# Side-chain replacements in a minibinder against a bacterial transposase DDE domain-containing protein

Target sequence: MDFIPGRKNPKKNVAKKYYLCKSVYLYIDMGTDMTASALRKQIQELQWEAAGLLGLIKQRRPFIRGIVYPLRRKCGKTVCRCQEGHLHESWVLSVPAQGGKRMRTVPRGKRLTWQSLAGRYRRFRRARARLVKLFAAIIKLIDELERERTVSPPP

Starting binder sequence: MSPEDRQELIDPLAHGQGFFERVLERAPDNPEARRIAREQLETFRRVKTDPDIDPEAAWQEQQRAHSEILKLLS

The two are predicted to dock like this:
């Protein structure tokens, strides 16, 4: 009977794949599917990352919605459509709205203040979006932990 | 960016480092993933000491690097 040298044990290949592909994010025991101990450890690591993001979410400093950027136009209200090609640089706050954008001219001398306020909003939204992904991952790990903890009713 | 705004980003950046540390511990067979992980660890070290490094750009890149490594290892 021929022995096939170099053929990998299927359990080792699965564990290696988990280790390299999924288990950098999810811990697994060598040679088996993810164990309950590895699942608890991974949940703990995701909680740690979420704690950092929640720290940013819980800041008390205010923000304004929108993006502050410069425009090269004759400044003005949205009802004034200047056709002059060369204008003084002005700064606007652009707020997403249903059906388009709403624009407000940044008051003179307030650019840095409005940039800071809008920047805090941007960072808040980015943290929130990342938390959605992290919590979805945590729920997925909890579902796996449920599977690992479930037994048939004992006799 | 105000010193307060900068400090607000240090904690998220720090809490995100663990993933890249795990990549270096557990992905020896993927040099691109390891290269990205080392870059992210180095960027965080520099963010803490170099005021010219934009911590928001570093934070955005950390998130992109995380996603890229997951694709490389999938």
């Amino acid at each position: 009977m021929d022995f096939i040298p170099g053929r990998k044990n299927p359990k080792k290949n699965v564990a290696k794949k988990y280790y390299l592909c999924k288990s950098v994010y999810l811990y697994i025991d060598m040679g088996t599917d993810m164990t309950a101990s590895a699942l608890r450890k991974q949940i703990q690591e995701l909680q740690w990352e979420a704690a950092g993001l929640l720290g940013l979410i819980k800041q008390r400093r205010p923000f304004i919605r929108g993006i502050v950027y410069p425009l090269r136009r004759k400044c003005g209200k949205t009802v004034c459509r200047c056709q002059e090609g060369h204008l003084h640089e002005s700064w606007v706050l652009s707020v997403p709205a249903q059906g388009g954008k709403r624009m407000r001219t940044v008051p003179r001398g307030k650019r840095l203040t409005w940039q800071s306020l809008a920047g805090r909003y941007r960072r808040f939204r980015r943290a929130r979006a990342r938390l959605v992904k992290l919590f979805a991952a945590i729920i997925k790990l909890i579902d796996e932990l449920e599977r690992e903890r479930t037994v048939s009713p004992p006799p | 960016m105000s010193p307060e705004d900068r400090q607000e980003l240090i904690d998220p950046l720090a809490h995100g480092q663990g993933f890249f540390e795990r990549v270096l511990e557990r992905a020896p067979d993927n040099p691109e993933a390891r290269r990205i992980a080392r870059e992210q660890l180095e960027t965080f070290r520099r963010v803490k000491t170099d005021p010219d490094i934009d911590p928001e750009a570093a934070w955005q890149e950390q998130q992109r690097a995380h996603s890229e490594i997951l694709k490389l290892l999938s």

All structures and binding outcomes here are computational estimates, and none has been measured.

## Round 1: Pro12 to Tyr and Glu56 to Lys

Here Pro12 to Tyr with Glu56 to Lys lowers predicted binding, leaving no reliable pose. In the starting binder, the first template, Pro12 rests against target Leu56, and Glu56 forms salt bridges with target Arg122, Arg123 and Arg126. Lysine may be repelled there and tyrosine may be too bulky, but their effects cannot be separated.

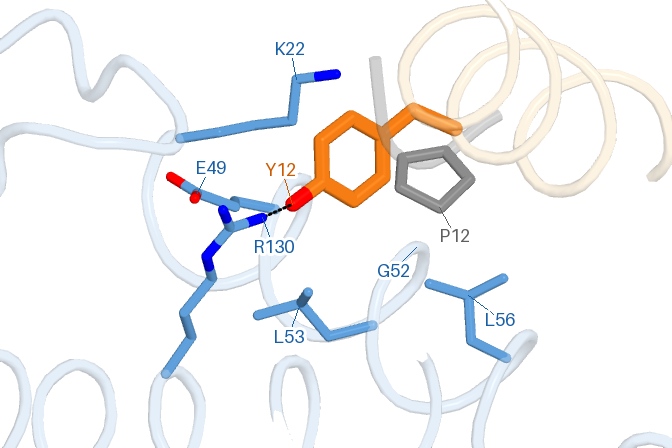
Pro12 to Tyr near target Gly52, Leu53 and Leu56, with the old side chain gray, the new one orange and target residues blue. Here and below, any dashes link polar atoms that lie close in one sampled model; a bond that most other predictions lack is treated as absent in the text.

## Round 2: Glu8 to Lys and Gln60 to Glu

The predicted change for Glu8 to Lys with Gln60 to Glu is a decrease in binding, with placement uncertain. Template Glu8 pairs with target Arg61, and Gln60 lies against target Arg126. Reversing the charge beside Arg61 is a plausible but unisolated cause.

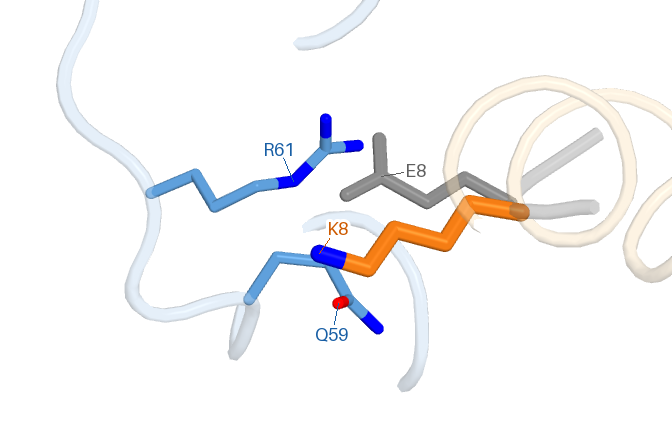
Glu8 to Lys, overlaid on the template pose, with target Gln59 and Arg61.

## Round 3: His15 to Tyr and Leu70 to Tyr

With His15 and Leu70 both replaced by Tyr, predicted binding weakens and no dependable pose emerges. Template His15 hydrogen-bonds to the backbone of target Trp48 and Gly52, a close fit that a longer ring may spoil. Leu70, which only grazes target Tyr25, could also contribute.

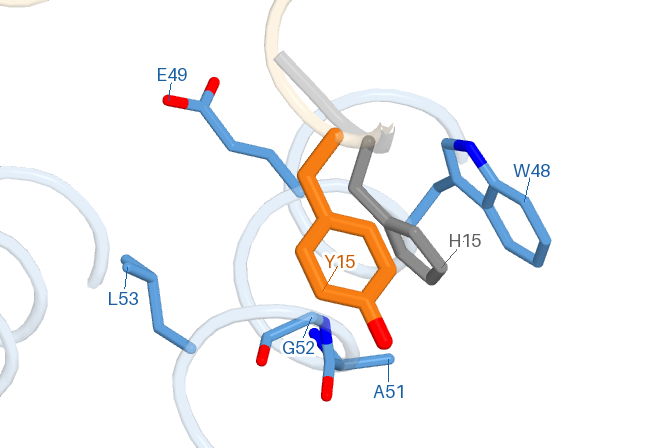
His15 to Tyr, overlaid on the template pose, with target Trp48, Ala51 and Gly52.

## Round 4: Glu25 to Met and Glu56 to Asn

As for Glu25 to Met with Glu56 to Asn, the binder is predicted to bind worse, in an unresolved orientation. Template Glu25 has no persistent target contact, so suspicion falls on position 56, where neutral asparagine cannot form salt bridges.

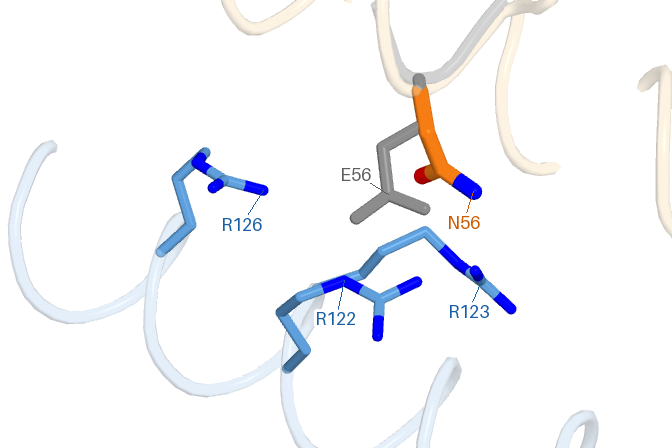
Glu56 to Asn, overlaid on the template pose, with target Arg122, Arg123 and Arg126.

## Round 5: Glu56 to Gln and Leu73 to Gln

In predicted binding, the variant combining Glu56 to Gln and Leu73 to Gln is impaired, and its pose is doubtful. Glutamine keeps the length of Glu56 without its charge, hinting that charge matters, although template Leu73 does brush target Val24.

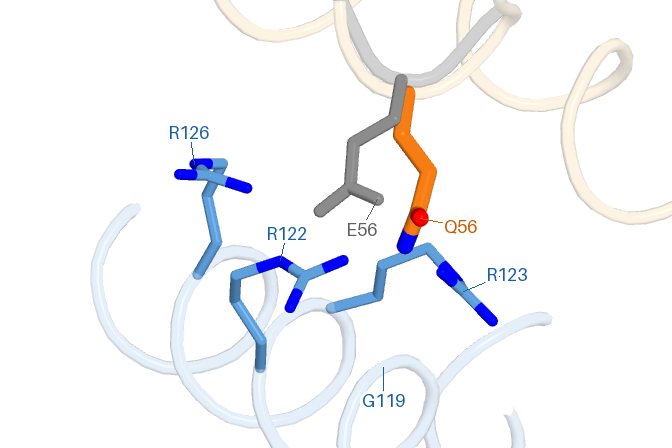
Glu56 to Gln, overlaid on the template pose, with target Arg122, Arg123 and Arg126.

## Round 6: Val23 to Leu

Against the target, Val23 to Leu makes for a worse predicted binder, with no trustworthy placement. Val23, in the template's first helix, makes no lasting target contact, so the contacts do not explain this result.

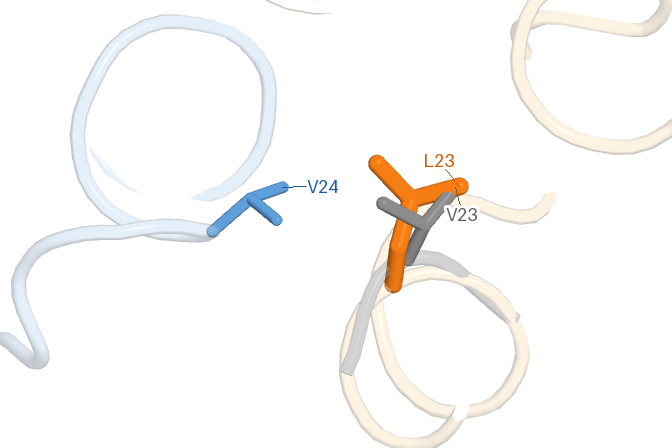
Val23 to Leu, overlaid on the template pose, with target Val24.

## Round 7: Arg22 to Lys

Here Arg22 to Lys lowers predicted binding and leaves the pose unsettled. Template Arg22 only skims target Glu45. Lysine retains the charge, so arginine's reach or broader hydrogen bonding may matter, though so faint a contact is weak evidence.

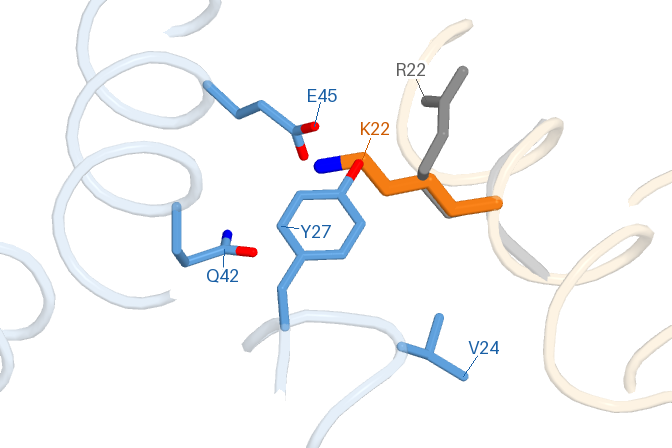
Arg22 to Lys, overlaid on the template pose, with target Tyr27 and Glu45.

## Round 8: Arg26 to Glu and Gln60 to Asp

The computed change for Arg26 to Glu with Gln60 to Asp is a decrease in binding, without a credible pose. Template Arg26 lightly touches target Tyr27, and Gln60 meets target Arg126. These contacts offer no clear explanation.

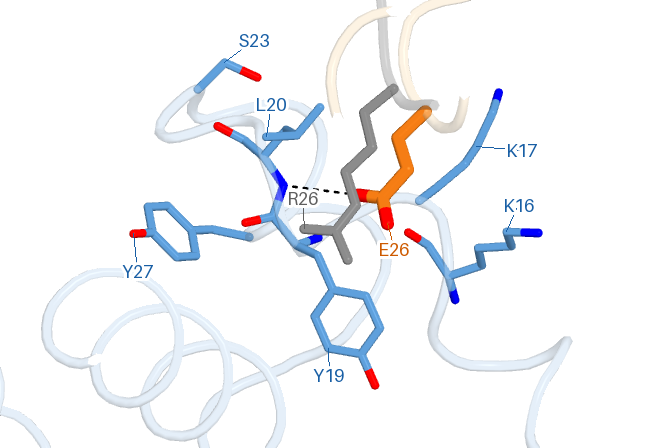
Arg26 to Glu, with target Tyr19, Ser23 and Tyr27.

## Round 9: Ser67 to Asp

With Ser67 to Asp, predicted binding improves greatly. Ser67, in the binder's third helix, has no stable target contact, whereas aspartate forms salt bridges with target Arg130 and Lys133, probably anchoring this end of the helix. The pose shifts, bringing binder Pro12 against target Gly52 and binder Gln63 against target Arg130. This variant becomes the template.

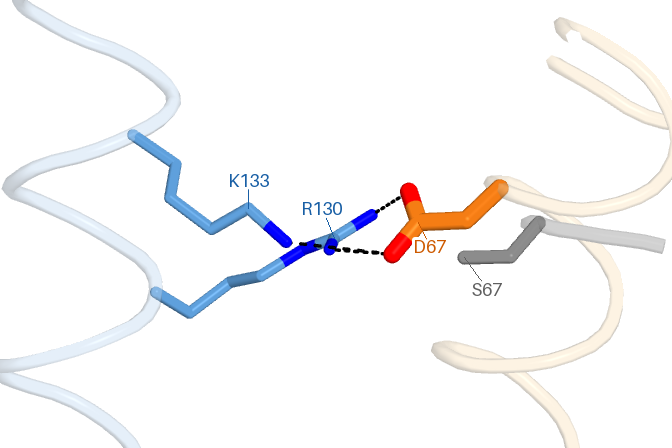
Ser67 to Asp, with target Arg130 and Lys133.

## Round 10: His66 to Gln

As for His66 to Gln, the binder is predicted to bind better. In the current template His66 makes only glancing contact with target Glu49 and Arg130. Glutamine hydrogen-bonds to both in a shifted pose, presumably because its flexible amide can donate to the acid and accept from the arginine. Gln66 joins the template.

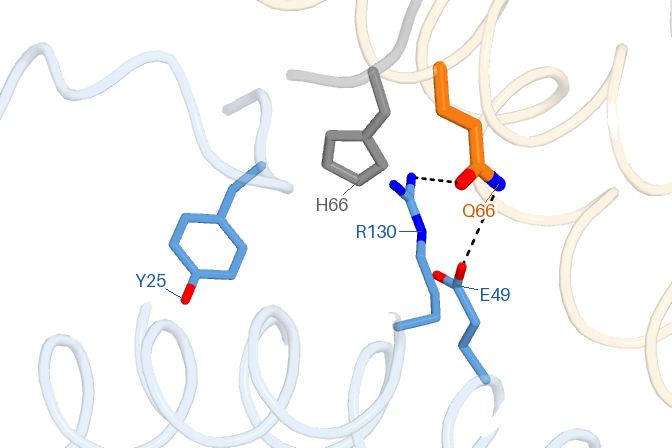
His66 to Gln, with target Tyr25, Glu49 and Arg130.

## Round 11: Glu4 to Asp and Gln66 to Val

In predicted binding, the variant combining Glu4 to Asp and Gln66 to Val is severely impaired. Binder residue 4 trades its salt bridge with target Arg61 for a backbone hydrogen bond, while nonpolar Val66 cannot sustain the hydrogen bonds to target Glu49 and Arg130. The binder moves, gaining some contacts but losing the His15 bonds to the target backbone. Either replacement could be responsible.

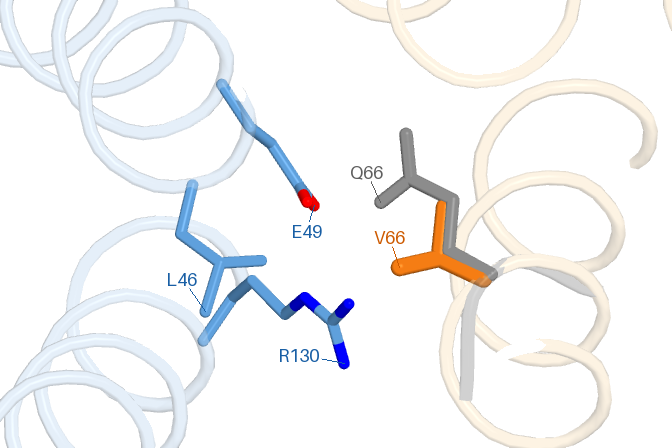
Gln66 to Val, with the old binder overlaid on the new pose, beside target Leu46, Glu49 and Arg130.

## Round 12: Leu70 to Asp

Against the target, Leu70 to Asp makes for a much worse predicted binder. Template Leu70 now nestles against target Ser23 and Val24, whereas aspartate hydrogen-bonds to the Val24 backbone. The pose changes and, despite new polar contacts, binder Trp59 leaves target Leu53 and binder Gln60 leaves target Arg126. This loop appears to suit nonpolar packing better than a charge.

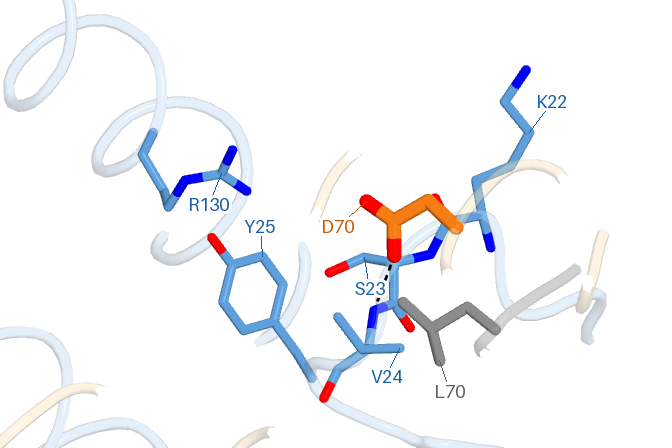
Leu70 to Asp, with target Ser23, Val24 and Tyr25.

## Round 13: Asp11 to Asn and Glu56 to Ile

Here Asp11 to Asn with Glu56 to Ile sharply lowers predicted binding, and placement becomes unreliable. Template Asp11 merely grazes target Gly52, making the loss of Glu56's salt bridges to target Arg122 and Arg123 the likelier cause.

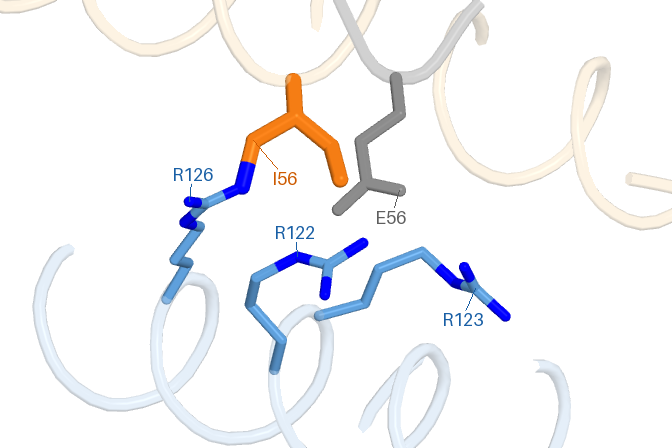
Glu56 to Ile, with target Arg122, Arg123 and Arg126.

## Round 14: Asp5 to Trp

The predicted change for Asp5 to Trp is a large decrease in binding, with no convincing pose. Template Asp5 forms salt bridges with target Arg61, Arg120 and Arg123. A bulky, neutral indole probably both crowds this site and leaves its positive charge uncompensated.

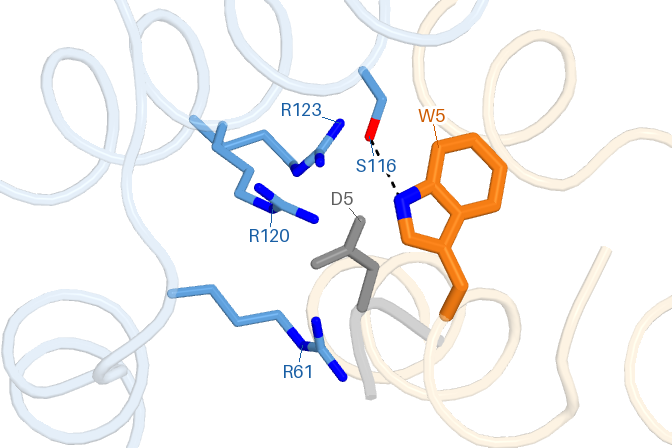
Asp5 to Trp, with target Arg61, Ser116, Arg120 and Arg123.

## Round 15: Glu8 to Asp and Gly16 to Ala

With Glu8 to Asp and Gly16 to Ala, predicted binding improves. The shorter Asp8 keeps its contact with target Gln59 and salt bridge to Arg61, and also meets target Leu56. Ala16 packs against target Glu49, which glycine scarcely reaches, and may stabilize the binder's first helix. Binder Phe19 gains contact with target Tyr25, although binder Arg26 loses a salt bridge to target Glu45. Neither replacement can be credited alone, and both enter the template.

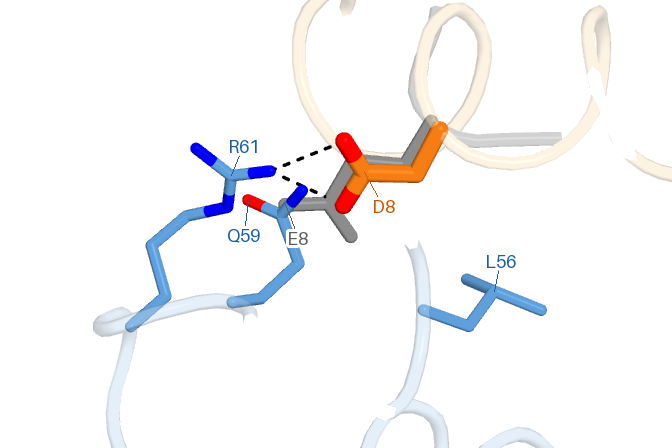
Glu8 to Asp, with target Leu56, Gln59 and Arg61.

## Round 16: Ser2 to Asp and Gln60 to Ile

As for Ser2 to Asp with Gln60 to Ile, the binder is predicted to bind far worse, with its position in doubt. Ser2, in the template's N-terminal loop, just reaches target Arg120, and Gln60 rests on target Arg126. Neither contact accounts for so large a loss.

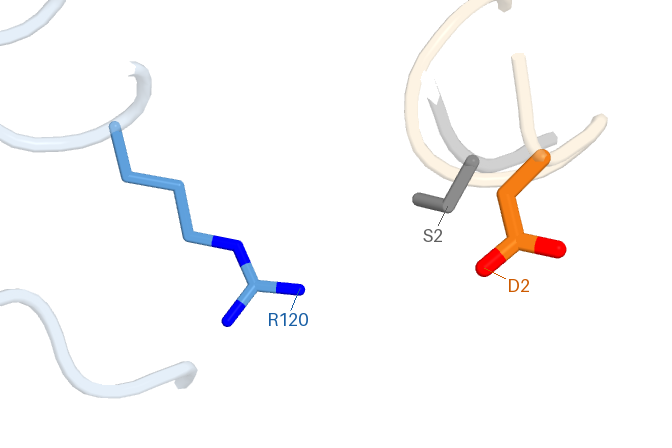
Ser2 to Asp, overlaid on the template pose, with target Arg120.

## Round 17: Gln60 to Ile

In predicted binding, the Gln60 to Ile variant is essentially unchanged. Isoleucine lies against target Arg126 as glutamine does, suggesting that the amide is dispensable. The preceding loss therefore seems to require Ser2 to Asp, alone or in combination. The template keeps Gln60.

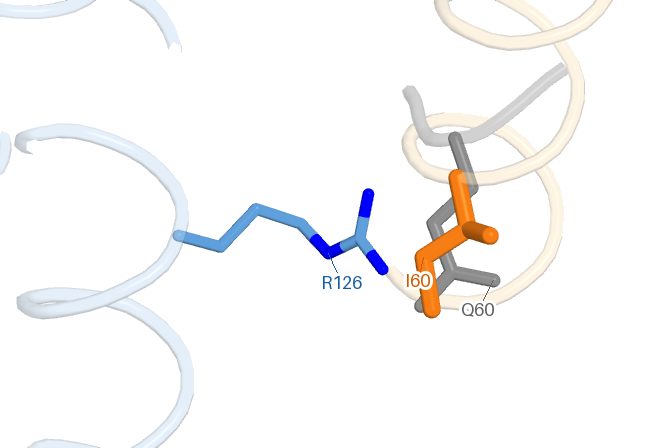
Gln60 to Ile, with target Arg126.

## The resulting design

The best design carries Glu8 to Asp, Gly16 to Ala, His66 to Gln and Ser67 to Asp. It is predicted to bind far better than the starting binder, with a confidently modelled interface.

Final binder sequence: MSPEDRQDLIDPLAHAQGFFERVLERAPDNPEARRIAREQLETFRRVKTDPDIDPEAAWQEQQRAQDEILKLLS

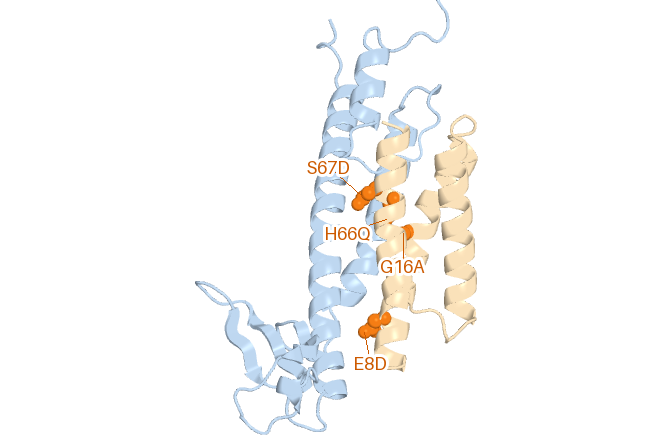
The final complex, with the target pale blue, the binder pale orange and side chains that differ from the start as orange spheres.

## What the target wants from a binder

The predictions favor acids facing the target's basic residues: binder Asp5 and Asp8 near Arg61, Glu56 against Arg122 and Arg123, and Asp67 against Arg130 and Lys133. Positions 5 and 67 have the most direct support, since Glu56 is never replaced alone.

Elsewhere, the models favor closely matched shape and hydrogen bonding. Binder Gln66 bridges target Glu49 and Arg130, His15 engages the target backbone at Trp48 and Gly52, and compact Pro12 and Ala16 fit against that same target helix. Binder Trp59, never varied, covers target Leu53 and Leu56, while Phe19 and Leu70 supply nonpolar packing on target Tyr25. Binder position 60 accepts glutamine or isoleucine.

The predictions argue against removing or reversing the anchoring charges, placing a charge at binder position 70, or assuming that any acid near an arginine will help. Even conservative replacements of binder Arg22 and Val23 weaken predicted binding in the starting design, so sparse contact does not make a position safe to change.